# Successive Mutations in an Antibody Fv against a Heavy-Metal-Associated Domain Protein

The target is a heavy-metal-associated domain-containing protein from Bacteroidota; domains of this family typically carry metal ions through a pair of cysteines. The binder is an antibody Fv, made of a heavy-chain domain (VH) and a light-chain domain (VL). Residues are numbered sequentially along each chain shown, not by an antibody numbering scheme.

Target sequence: MKTPLLKIFLLLTLFLYSCGSSNSTVEKTVKVWGNCEKCKTRIETAAKINGVSKAEWNMDSKLLKFKVDTSITTINAVLKSVAHAGHDNEVFFADDYAYSRLPESCQYERRAE

Starting design, VH then VL: VH: QVQLQQSGSEMARPGASVKLPCKASGDRVMRQQMHWVKQRHGHGPEWIGNINHRYDETNYAEKFKNKVTLTVDRSSRTVYMHLSRLTSEDSAVYYCTRLDYKRKHIYWGQGTSLTVSS VL: DILMTQTPLSLPVSLGDQASISCRSSQNLLDDNGNRMVEWYLQRPGQSPKLLIYKASNRASGVPDRFSGSGSGTDFTLKISRVEAEDLGIYYCFQRLEPLLTFGGGTKLEIK

Co-folded model of the target and the binder:
Amino acid sequence: MKTPLLKIFLLLTLFLYSCGSSNSTVEKTVKVWGNCEKCKTRIETAAKINGVSKAEWNMDSKLLKFKVDTSITTINAVLKSVAHAGHDNEVFFADDYAYSRLPESCQYERRAE
Amino acid sequence: QVQLQQSGSEMARPGASVKLPCKASGDRVMRQQMHWVKQRHGHGPEWIGNINHRYDETNYAEKFKNKVTLTVDRSSRTVYMHLSRLTSEDSAVYYCTRLDYKRKHIYWGQGTSLTVSS
Amino acid sequence: DILMTQTPLSLPVSLGDQASISCRSSQNLLDDNGNRMVEWYLQRPGQSPKLLIYKASNRASGVPDRFSGSGSGTDFTLKISRVEAEDLGIYYCFQRLEPLLTFGGGTKLEIK
């Protein structure tokens, strides 16, 4: 009687496949300070860390929309990367060093407070 | 204007630890990075590291990673540099510094002279 | 880390002489905006360093025009056209291209 052992093995195999499936992608919209097309490129590039599939920053609305796989990274890791590139956002202030090196035309008015 | 106040001198024994304060004053000073610089007598200054006051993010020069810890007390607007396992080579003047964002240059504290001797 | 090498270590002068101090970096200091990211400081005894020159050639506010900075790539020079007594002290170059700030070893400008 080998059939019961094969069924148990198949059930364990199917269980392992099923346990690995989940939707971990989150879409987020956050205000990011900037004023120019070069800012758009810089912000979007900084936001596209490992685990981010899309990042779009709108110069008029100042909104960054991005998709993040939370099994790989976090929303705060994305926004910290943007801050390190010189761009204040709702969560983090930019590094002073990085901001000071922005093109003069891209030195936007910093986040208040 | 931004001002950085440091203790004038500190003394310690070999093997001990010391905590050097840098008190920042001025508008919005706690939103910017504070840098620390070591200057031994007869030597050039060495960058130690920095701390971002807002979220306690720190960066250290490789030489200092196992010697120095930077912390901030936001209520007193004071950054502390903790030095451990002191030796005579830690005897130096220690400056805290801050970038003047508008003028794009660095402000320096007056420095703390640390003497490590038995 | 960007290494900054400064020469000479000591520069004895007479008042009124021209002085020239050299600084060499381990890599090019040009940033994405075309700025040469080197600064020069003067440190007088018992004082913190004071800014003289930023972005290689720009004098800070209140710095006399006898101070001038030049250079490009990895080689930078500070010149003092006529040394005055207030110019004595230790001069440092340092880079601001990377957030890990690094300094030259210093040049002591002193009377012969």
């Amino acid at each position: 009687m080998k059939t019961p052992l094969l069924k148990i093995f198949l059930l364990l195999t199917l269980f392992l496949y099923s346990c690995g499936s989940s939707n971990s992608t989150v879409e987020k919209t956050v205000k990011v300070w900037g004023n120019c097309e070069k800012c758009k490129t810089r912000i979007e590039t900084a936001a596209k860390i490992n685990g981010v599939s899309k990042a779009e920053w709108n110069m008029d609305s100042k909104l960054l929309k991005f998709k993040v796989d939370t099994s790989i990274t976090t929303i705060n890791a994305v926004l910290k990367s943007v801050a390190h590139a010189g761009h204040d956002n709702e969560v983090f202030f930019a590094d002073d060093y990085a901001y000071s090196r922005l093109p003069e035309s891209c030195q936007y008015e910093r986040r208040a407070e | 204007q931004v001002q950085l106040q440091q203790s004038g001198s500190e003394m310690a024994r070999p093997g001990a630890s010391v905590k050097l304060p840098c008190k920042a004053s001025g508008d919005r000073v706690m939103r910017q990075q504070m840098h620390w610089v070591k200057q031994r007598h007869g030597h050039g200054p060495e960058w130690i590291g920095n701390i971002n006051h807002r979220y306690d993010e720190t960066n250290y020069a490789e030489k200092f990673k196992n010697k120095v810890t930077l912390t901030v007390d936001r209520s007193s607007r004071t950054v502390y540099m903790h030095l451990s396992r002191l030796t005579s080579e830690d005897s130096a003047v220690y400056y805290c510094t801050r970038l003047d964002y508008k003028r794009k240059h660095i402000y320096w504290g007056q420095g703390t002279s640390l003497t490590v001797s038995s | 880390d960007i290494l900054m090498t400064q020469t000479p270590l000591s520069l004895p002068v007479s008042l009124g002489d021209q002085a020239s101090i050299s600084c060499r970096s381990s890599q090019n200091l040009l940033d994405d905006n075309g700025n040469r990211m080197v600064e020069w400081y003067l440190q007088r005894p018992g004082q913190s360093p004071k800014l003289l020159i930023y972005k290689a050639s720009n004098r800070a506010s209140g710095v006399p025009d006898r101070f001038s900075g030049s250079g490009s790539g990895t080689d930078f020079t500070l010149k003092i056209s006529r040394v005055e007594a207030e110019d004595l002290g230790i001069y440092y170059c340092f880079q601001r291209l990377e957030p890990l700030l690094t300094f030259g070893g210093g040049t002591k400008l002193e009377i012969k």

The starting design is the first baseline. Its placement on the target is not predicted reliably, so no contact can be assigned to any of its residues, although the loops that would normally meet an antigen are known. Each round mutates the current baseline, and a mutant replaces it only if it ranks better. Structures and outcomes alike are computed: every verdict comes from a structure prediction model's view of the interface, not from a binding assay.

## 1. VH glutamine 32 to asparagine

Gln32 lies in CDR-H1. With the baseline's placement unsettled, what it touches on the target is unknown. The mutation keeps the side-chain amide and shortens the chain that carries it.

Glutamine 32 to asparagine seems to leave the predicted affinity more or less intact, and the baseline stays as it is. The mutant's placement is no more certain, so the contacts offer no explanation. The close chemical likeness of the two residues may be reason enough.

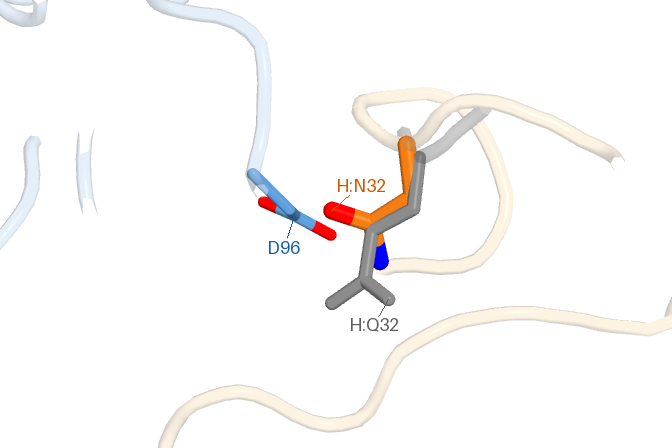
Close-up of VH glutamine 32 to asparagine, with the old side chain in gray, the new one in orange and target residue Asp96 in blue. Here and below, any dashes link polar atoms that lie close in one sampled model; the description keeps to bonds found in a majority of the models.

## 2. VH tyrosine 101 to arginine, with VL arginine 96 to serine

Tyr101 sits in CDR-H3 and Arg96 in CDR-L3, the two loops at the centre of most antibody binding sites. Neither has a contact that can be read from the baseline. One mutation trades an aromatic ring for a positive charge; the other removes a positive charge.

With tyrosine 101 to arginine and arginine 96 to serine, the predicted hold of the binder on the target loosens. The baseline is retained. No dependable contacts appear for either new residue, and the round cannot say which of the two mutations does the harm.

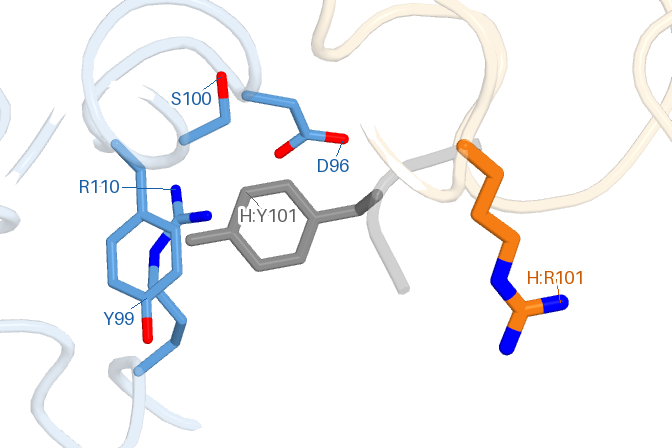
Close-up of VH tyrosine 101 to arginine, with target residues Asp96, Tyr99, Ser100 and Arg110.

## 3. VH glutamine 32 to arginine, with VL arginine 96 to leucine

The third round returns to Gln32 in CDR-H1 and Arg96 in CDR-L3, whose target contacts in the baseline remain unknown. A positive charge is added to VH and another is taken from VL.

Affinity annotation (glutamine 32 to arginine, arginine 96 to leucine): predicted decline from the running best. The baseline does not change. Again the model gives no trustworthy placement, so the cause stays open. Arg96 has now been replaced by a small polar and by a greasy residue, each time in a weaker-ranked pair.

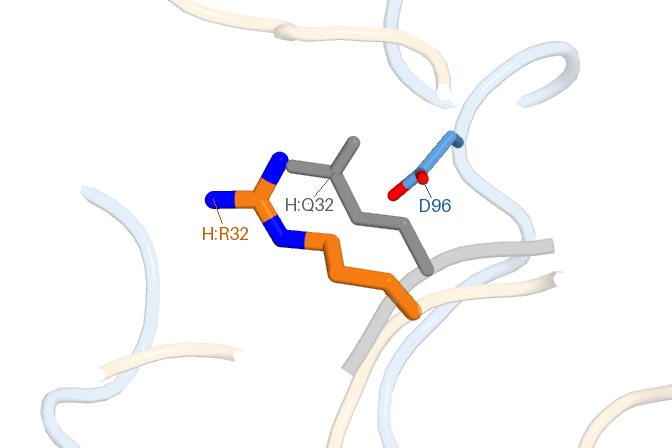
Close-up of VH glutamine 32 to arginine, with target residue Asp96.

## 4. VH arginine 31 to glycine, with VH leucine 99 to valine

Arg31 is in CDR-H1 and Leu99 in CDR-H3, both still without assignable contacts. The first mutation deletes a long charged side chain; the second only trims a hydrophobic one.

The arginine 31 to glycine, leucine 99 to valine variant probably binds about as strongly, as far as the prediction can tell. The baseline carries on unaltered. Since neither complex is placed with confidence, this says little about what Arg31 might do in a well-defined interface.

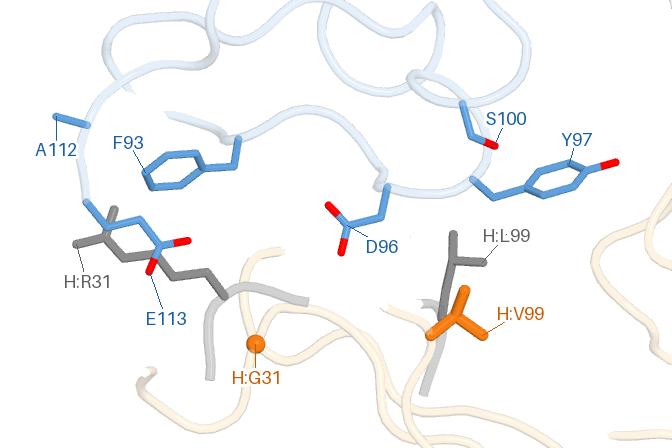
Close-up of VH arginine 31 to glycine and VH leucine 99 to valine, with target residues including Phe93, Asp96, Tyr97 and Glu113.

## 5. VH glutamate 57 to histidine, with VL aspartate 31 to glutamate

Glu57 belongs to CDR-H2 and Asp31 to CDR-L1, and the contacts of both are undetermined in the baseline. Histidine gives up the negative charge at 57, whereas glutamate keeps it at 31 on a longer side chain.

Together, glutamate 57 to histidine and aspartate 31 to glutamate seem to diminish the predicted affinity, and the baseline stands. The lost charge at VH 57 is a plausible cause, but no modelled contact supports it here, and the companion mutation cannot be excluded.

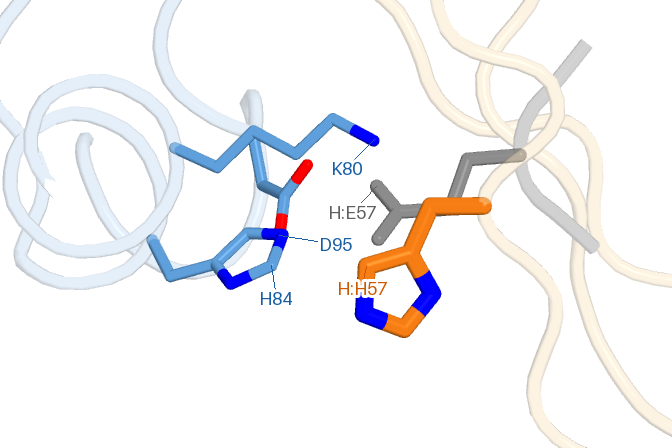
Close-up of VH glutamate 57 to histidine, with target residues Lys80, His84 and Asp95.

## 6. VH arginine 54 to glutamine

Arg54 is also in CDR-H2, with no readable contact in the baseline. The mutation, made alone, removes a positive charge but leaves a polar side chain.

With arginine 54 to glutamine, the predicted hold of the binder on the target tightens, and the mutant becomes the new baseline. Contacts can now be read: the Gln54 side chain hydrogen-bonds to the backbone of the target's Phe93 and lies against Phe92 and Phe93. A neutral side chain that can still hydrogen-bond probably suits this stretch, though the old arginine offers no contacts for comparison.

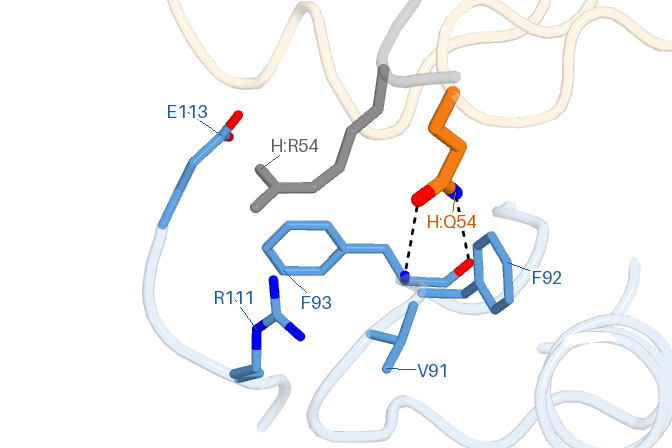
Close-up of VH arginine 54 to glutamine, with target residues including Phe92, Phe93 and Glu113.

## 7. VH tyrosine 55 to phenylalanine, with VL leucine 97 to phenylalanine

Beside Gln54, Tyr55 rests on the target's His84 and Phe92. In CDR-L3, Leu97 hydrogen-bonds through its own backbone to the target's Tyr97 and Arg101. The first mutation removes a hydroxyl; the second introduces an aromatic ring.

Affinity annotation (tyrosine 55 to phenylalanine, leucine 97 to phenylalanine): predicted improvement over the running best. Both mutations enter the baseline. Phe55 now also reaches Lys80 and Ala83, while Phe97 has only a marginal contact with Arg101. VH Arg28 gains a salt bridge with the target's Glu113. The wider hydrophobic contact at 55 may contribute, but the pair is not separated.

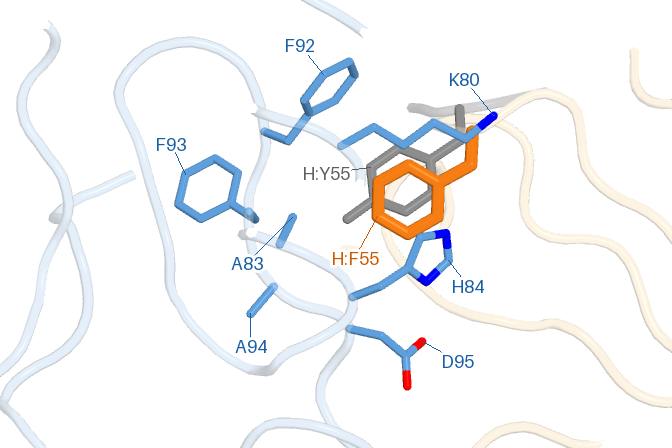
Close-up of VH tyrosine 55 to phenylalanine, with target residues including Lys80, Ala83, His84 and Phe92.

## 8. VL asparagine 35 to phenylalanine, with VL phenylalanine 97 to leucine

In CDR-L1, the Asn35 side chain hydrogen-bonds to the backbone of the target's Arg101. Phe97, carried from the previous round, makes only slight contact with that same residue. One mutation replaces an amide with a ring, and the other restores leucine.

The asparagine 35 to phenylalanine, phenylalanine 97 to leucine variant probably binds less strongly, according to the prediction, so the baseline is kept. Leu97 recovers its backbone bonds to Tyr97 and Arg101, yet these do not rescue the design. Phe35 has no lasting target contact, and its side chain cannot replace the lost hydrogen bond, a likely part of the cost.

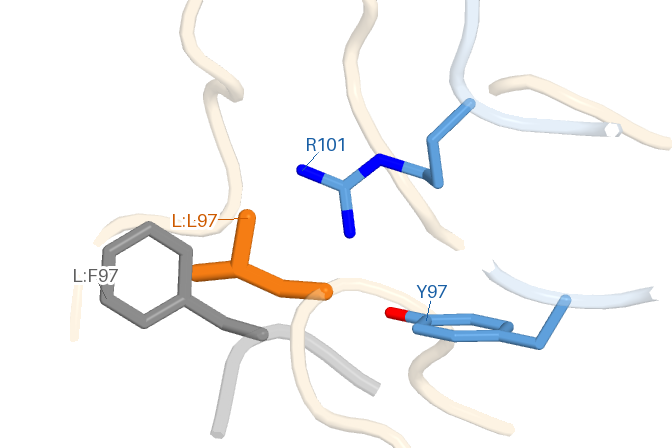
Close-up of VL phenylalanine 97 to leucine, with target residues Tyr97 and Arg101.

## 9. VH tyrosine 101 to phenylalanine, with VL aspartate 31 to valine

Tyr101 in CDR-H3 now lies against the target's Asp96 and Tyr99. Asp31 in CDR-L1 forms a salt bridge with the target's Arg101. The mutations remove a hydroxyl from one and the charge from the other.

Tyrosine 101 to phenylalanine and aspartate 31 to valine seem, as a pair, to diminish the predicted affinity; the baseline remains. Phe101 touches Ser100 instead, and Val31 still leans on Arg101 but cannot form the salt bridge. That lost charge pairing may matter, although the shift at 101 is an equally open explanation.

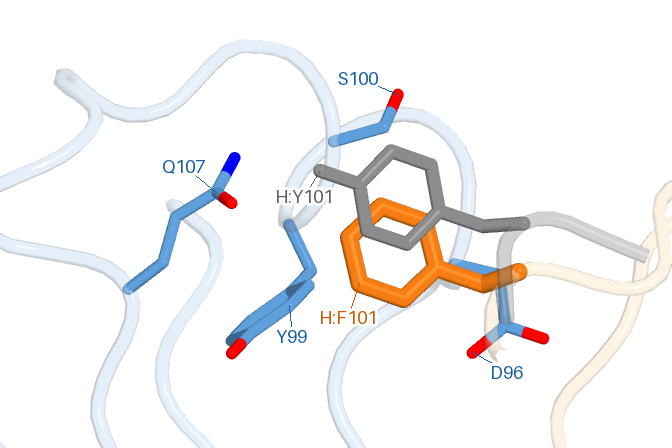
Close-up of VH tyrosine 101 to phenylalanine, with target residues Asp96, Tyr99, Ser100 and Gln107.

## 10. VH glutamine 54 to leucine, with VL aspartate 31 to threonine

Gln54 touches the target's Phe92 and hydrogen-bonds to the backbone of Phe93, while Asp31 keeps its salt bridge with Arg101. Leucine is similar in size to glutamine but nonpolar; threonine is polar but uncharged.

With glutamine 54 to leucine and aspartate 31 to threonine, the predicted hold of the binder on the target loosens greatly. The baseline is unchanged. The mutant has no reliable placement, so no new contacts can be described. Leucine cannot make the hydrogen bond and threonine cannot make the salt bridge; either loss, or both, could lie behind the drop.

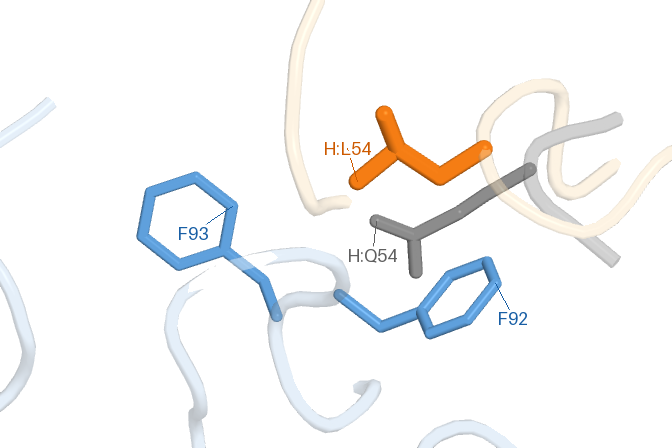
Close-up of VH glutamine 54 to leucine, with target residues Phe92 and Phe93.

## 11. VH valine 29 to phenylalanine

Val29 is in CDR-H1 and has no lasting contact with the target. The mutation, made alone, swaps a small hydrophobic side chain for a large aromatic one.

Affinity annotation (valine 29 to phenylalanine): predicted large improvement over the running best. Phe29 joins the baseline. It does not touch the target steadily either, but the modelled pose shifts, and nearby VH Arg31 gains a salt bridge and a backbone-to-backbone hydrogen bond with the target's Asp96. Arg28 loses its salt bridge with Glu113. The benefit is therefore probably indirect, through the loop or the pose, and the contacts do not show how.

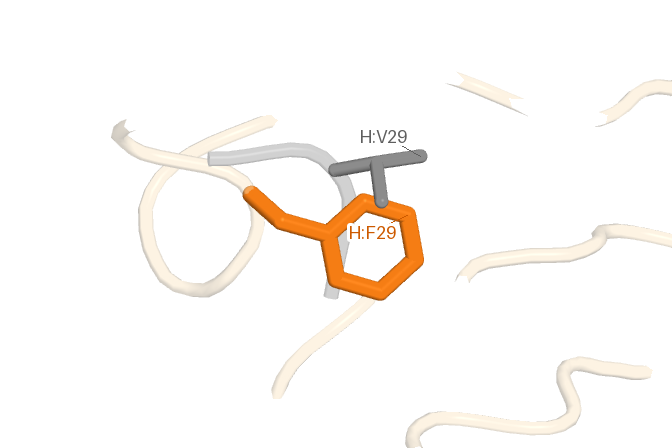
Close-up of VH valine 29 to phenylalanine, where no target residue is close enough to be drawn.

## 12. VH phenylalanine 55 to tyrosine, with VL proline 99 to threonine

Phe55 lies against the target's Lys80, His84 and Phe92, and Pro99 in CDR-L3 against Tyr97. The first mutation restores the hydroxyl removed earlier; the second replaces a compact hydrophobic residue with a polar one.

The phenylalanine 55 to tyrosine, proline 99 to threonine variant probably binds far less strongly, by prediction, and the baseline holds. Tyr55 touches the same three residues, so its direct contacts do not explain the fall. Thr99 loses steady contact with Tyr97, and the salt bridge between VH Glu57 and the target's Lys80 also disappears. The shares of the two mutations remain unknown.

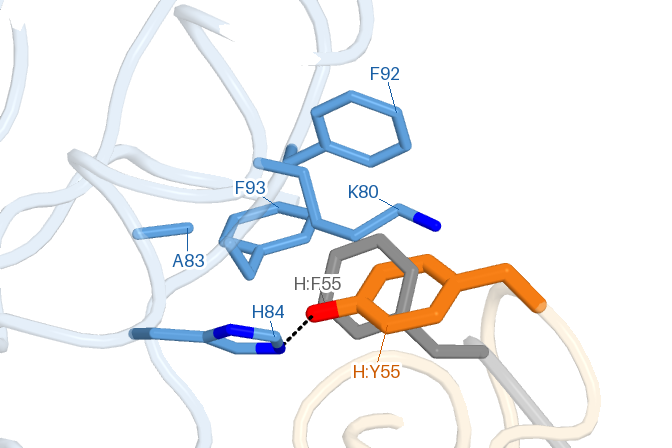
Close-up of VH phenylalanine 55 to tyrosine, with target residues including Lys80, His84, Phe92 and Phe93.

## 13. VH glutamine 33 to leucine, with VH lysine 104 to phenylalanine

Gln33 in CDR-H1 hydrogen-bonds to the target's Asp95. Lys104 in CDR-H3 has no steady target contact. Both polar residues become hydrophobic.

Glutamine 33 to leucine and lysine 104 to phenylalanine together seem to enhance the predicted affinity, and both are carried forward. Leu33 now sits against Asp95 without the hydrogen bond, and Phe104 still makes no steady contact. VL Phe97 gains packing against Arg101. None of this clearly accounts for the gain, which cannot be assigned to either mutation.

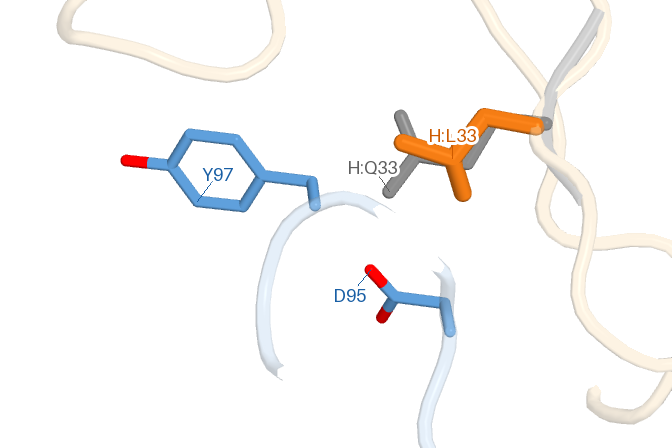
Close-up of VH glutamine 33 to leucine, with target residues Asp95 and Tyr97.

## 14. VH arginine 28 to valine

Arg28 in CDR-H1 hydrogen-bonds to the target's Glu113 through its backbone. The mutation, tested alone, removes the positive side chain.

With arginine 28 to valine, the predicted hold of the binder on the target is essentially unchanged, and the baseline keeps its arginine. Val28 rests against Glu113, while the backbones of neighbouring Phe29 and Met30 now hydrogen-bond to it. The arginine's bond did not depend on its side chain, which may be why the charge is dispensable.

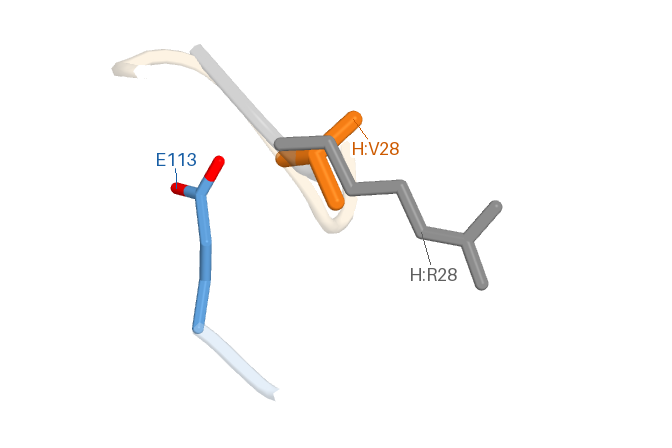
Close-up of VH arginine 28 to valine, with target residue Glu113.

## 15. VL asparagine 33 to serine, with VL phenylalanine 97 to tyrosine

The Asn33 side chain in CDR-L1 hydrogen-bonds to the backbones of the target's Leu102 and Glu104 and touches Pro103. Phe97 bonds through its backbone to Tyr97 and Arg101, with its ring against Arg101. Serine is a smaller polar residue; tyrosine adds a hydroxyl to the ring.

Affinity annotation (asparagine 33 to serine, phenylalanine 97 to tyrosine): no clear predicted departure from the running best. The baseline is left alone. Ser33 retains only a faint contact with Glu104, whereas Tyr97 keeps both backbone bonds. The pair is tolerated despite the thinner contacts at 33, though one mutation could be masking the other.

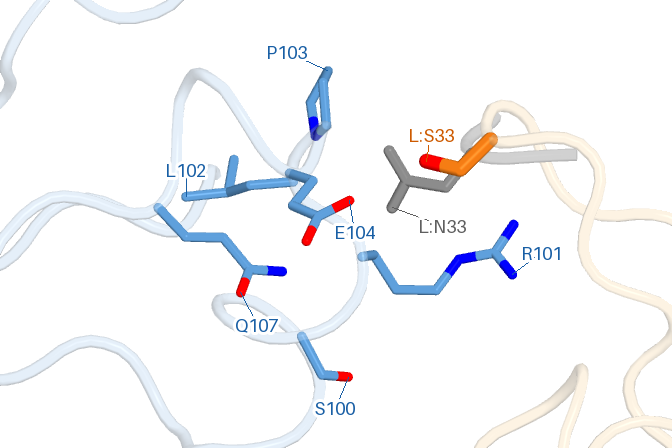
Close-up of VL asparagine 33 to serine, with target residues including Arg101, Leu102, Pro103 and Glu104.

## 16. VH phenylalanine 55 to tyrosine, with VL asparagine 33 to phenylalanine

Phe55 covers the target's Lys80, Ala83, His84 and Phe92. Asn33 holds the backbones of Leu102 and Glu104. The mutations put a hydroxyl back at 55 and a bulky ring at 33.

The phenylalanine 55 to tyrosine, asparagine 33 to phenylalanine variant probably binds far less strongly, again by prediction, and is not adopted. Tyr55 loses Ala83 but keeps its other contacts. Phe33 moves onto Arg42, Arg101 and Pro103, while VL Phe97 loses its contacts with Tyr97 and Arg101. The bulk at 33 may disturb the light-chain side, but the change at 55 could also contribute.

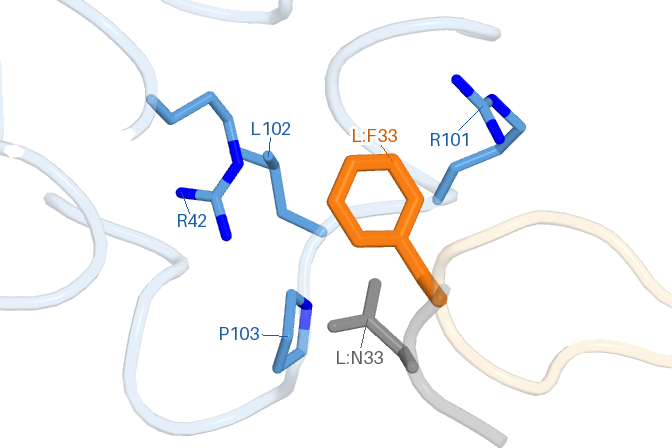
Close-up of VL asparagine 33 to phenylalanine, with the old binder laid onto the new pose and target residues Arg42, Arg101, Leu102 and Pro103.

## The final design

The best design overall is the baseline set in round 13. It differs from the start by valine 29 to phenylalanine, glutamine 33 to leucine, arginine 54 to glutamine, tyrosine 55 to phenylalanine and lysine 104 to phenylalanine in VH, and leucine 97 to phenylalanine in VL. It ranks far above the starting design, and its placement is now predicted with confidence.

Final design, VH then VL: VH: QVQLQQSGSEMARPGASVKLPCKASGDRFMRQLMHWVKQRHGHGPEWIGNINHQFDETNYAEKFKNKVTLTVDRSSRTVYMHLSRLTSEDSAVYYCTRLDYKRFHIYWGQGTSLTVSS VL: DILMTQTPLSLPVSLGDQASISCRSSQNLLDDNGNRMVEWYLQRPGQSPKLLIYKASNRASGVPDRFSGSGSGTDFTLKISRVEAEDLGIYYCFQRFEPLLTFGGGTKLEIK

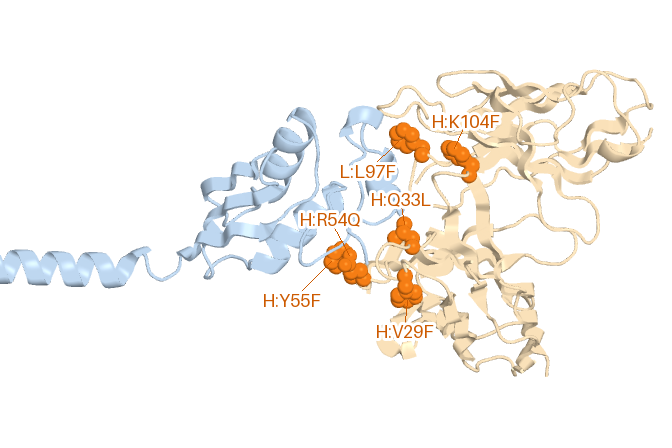
The whole final complex, with the target in pale blue, the binder in pale orange and the side chains that differ from the start shown as orange spheres.

## What this target wants from a binder

The predictions favor a CDR-H2 that meets the target's Lys80, His84, Phe92 and Phe93 with a neutral polar residue at VH 54 and phenylalanine at VH 55. Glutamine outranks arginine at 54 in a clean comparison; leucine fares badly, but alongside a VL change. Phenylalanine sits on the better side of all three comparisons with tyrosine at 55, though never alone. Glutamate at VH 57 can pair with Lys80, and its one replacement, also in a pair, ranks worse.

In CDR-H1, phenylalanine at VH 29 has the clearest support, despite making no steady target contact. Arg31 suits the acidic Asp96, although the target's Arg110 lies close by with like charge. Leucine at 33 is favored only together with phenylalanine at 104, and position 28 appears tolerant. In CDR-H3, Arg98 also pairs with Asp96 but is never tested. Tyr101 is best left in place, since both its replacements rank worse, each with a partner.

On the light chain, a small polar residue at VL 33 and an aromatic one at VL 97 look suitable, while a bulky ring at 33 is a risk. Asn35, Pro99 and Asp31 are sensibly kept, with less certainty: each is replaced only in combinations, and Asp31 has no listed contact in the final interface. Above all, the predictions advise against giving up polar or charged partners for hydrophobic bulk without checking the whole pose, because some of the largest effects here are not explained by the mutated residue's own contacts.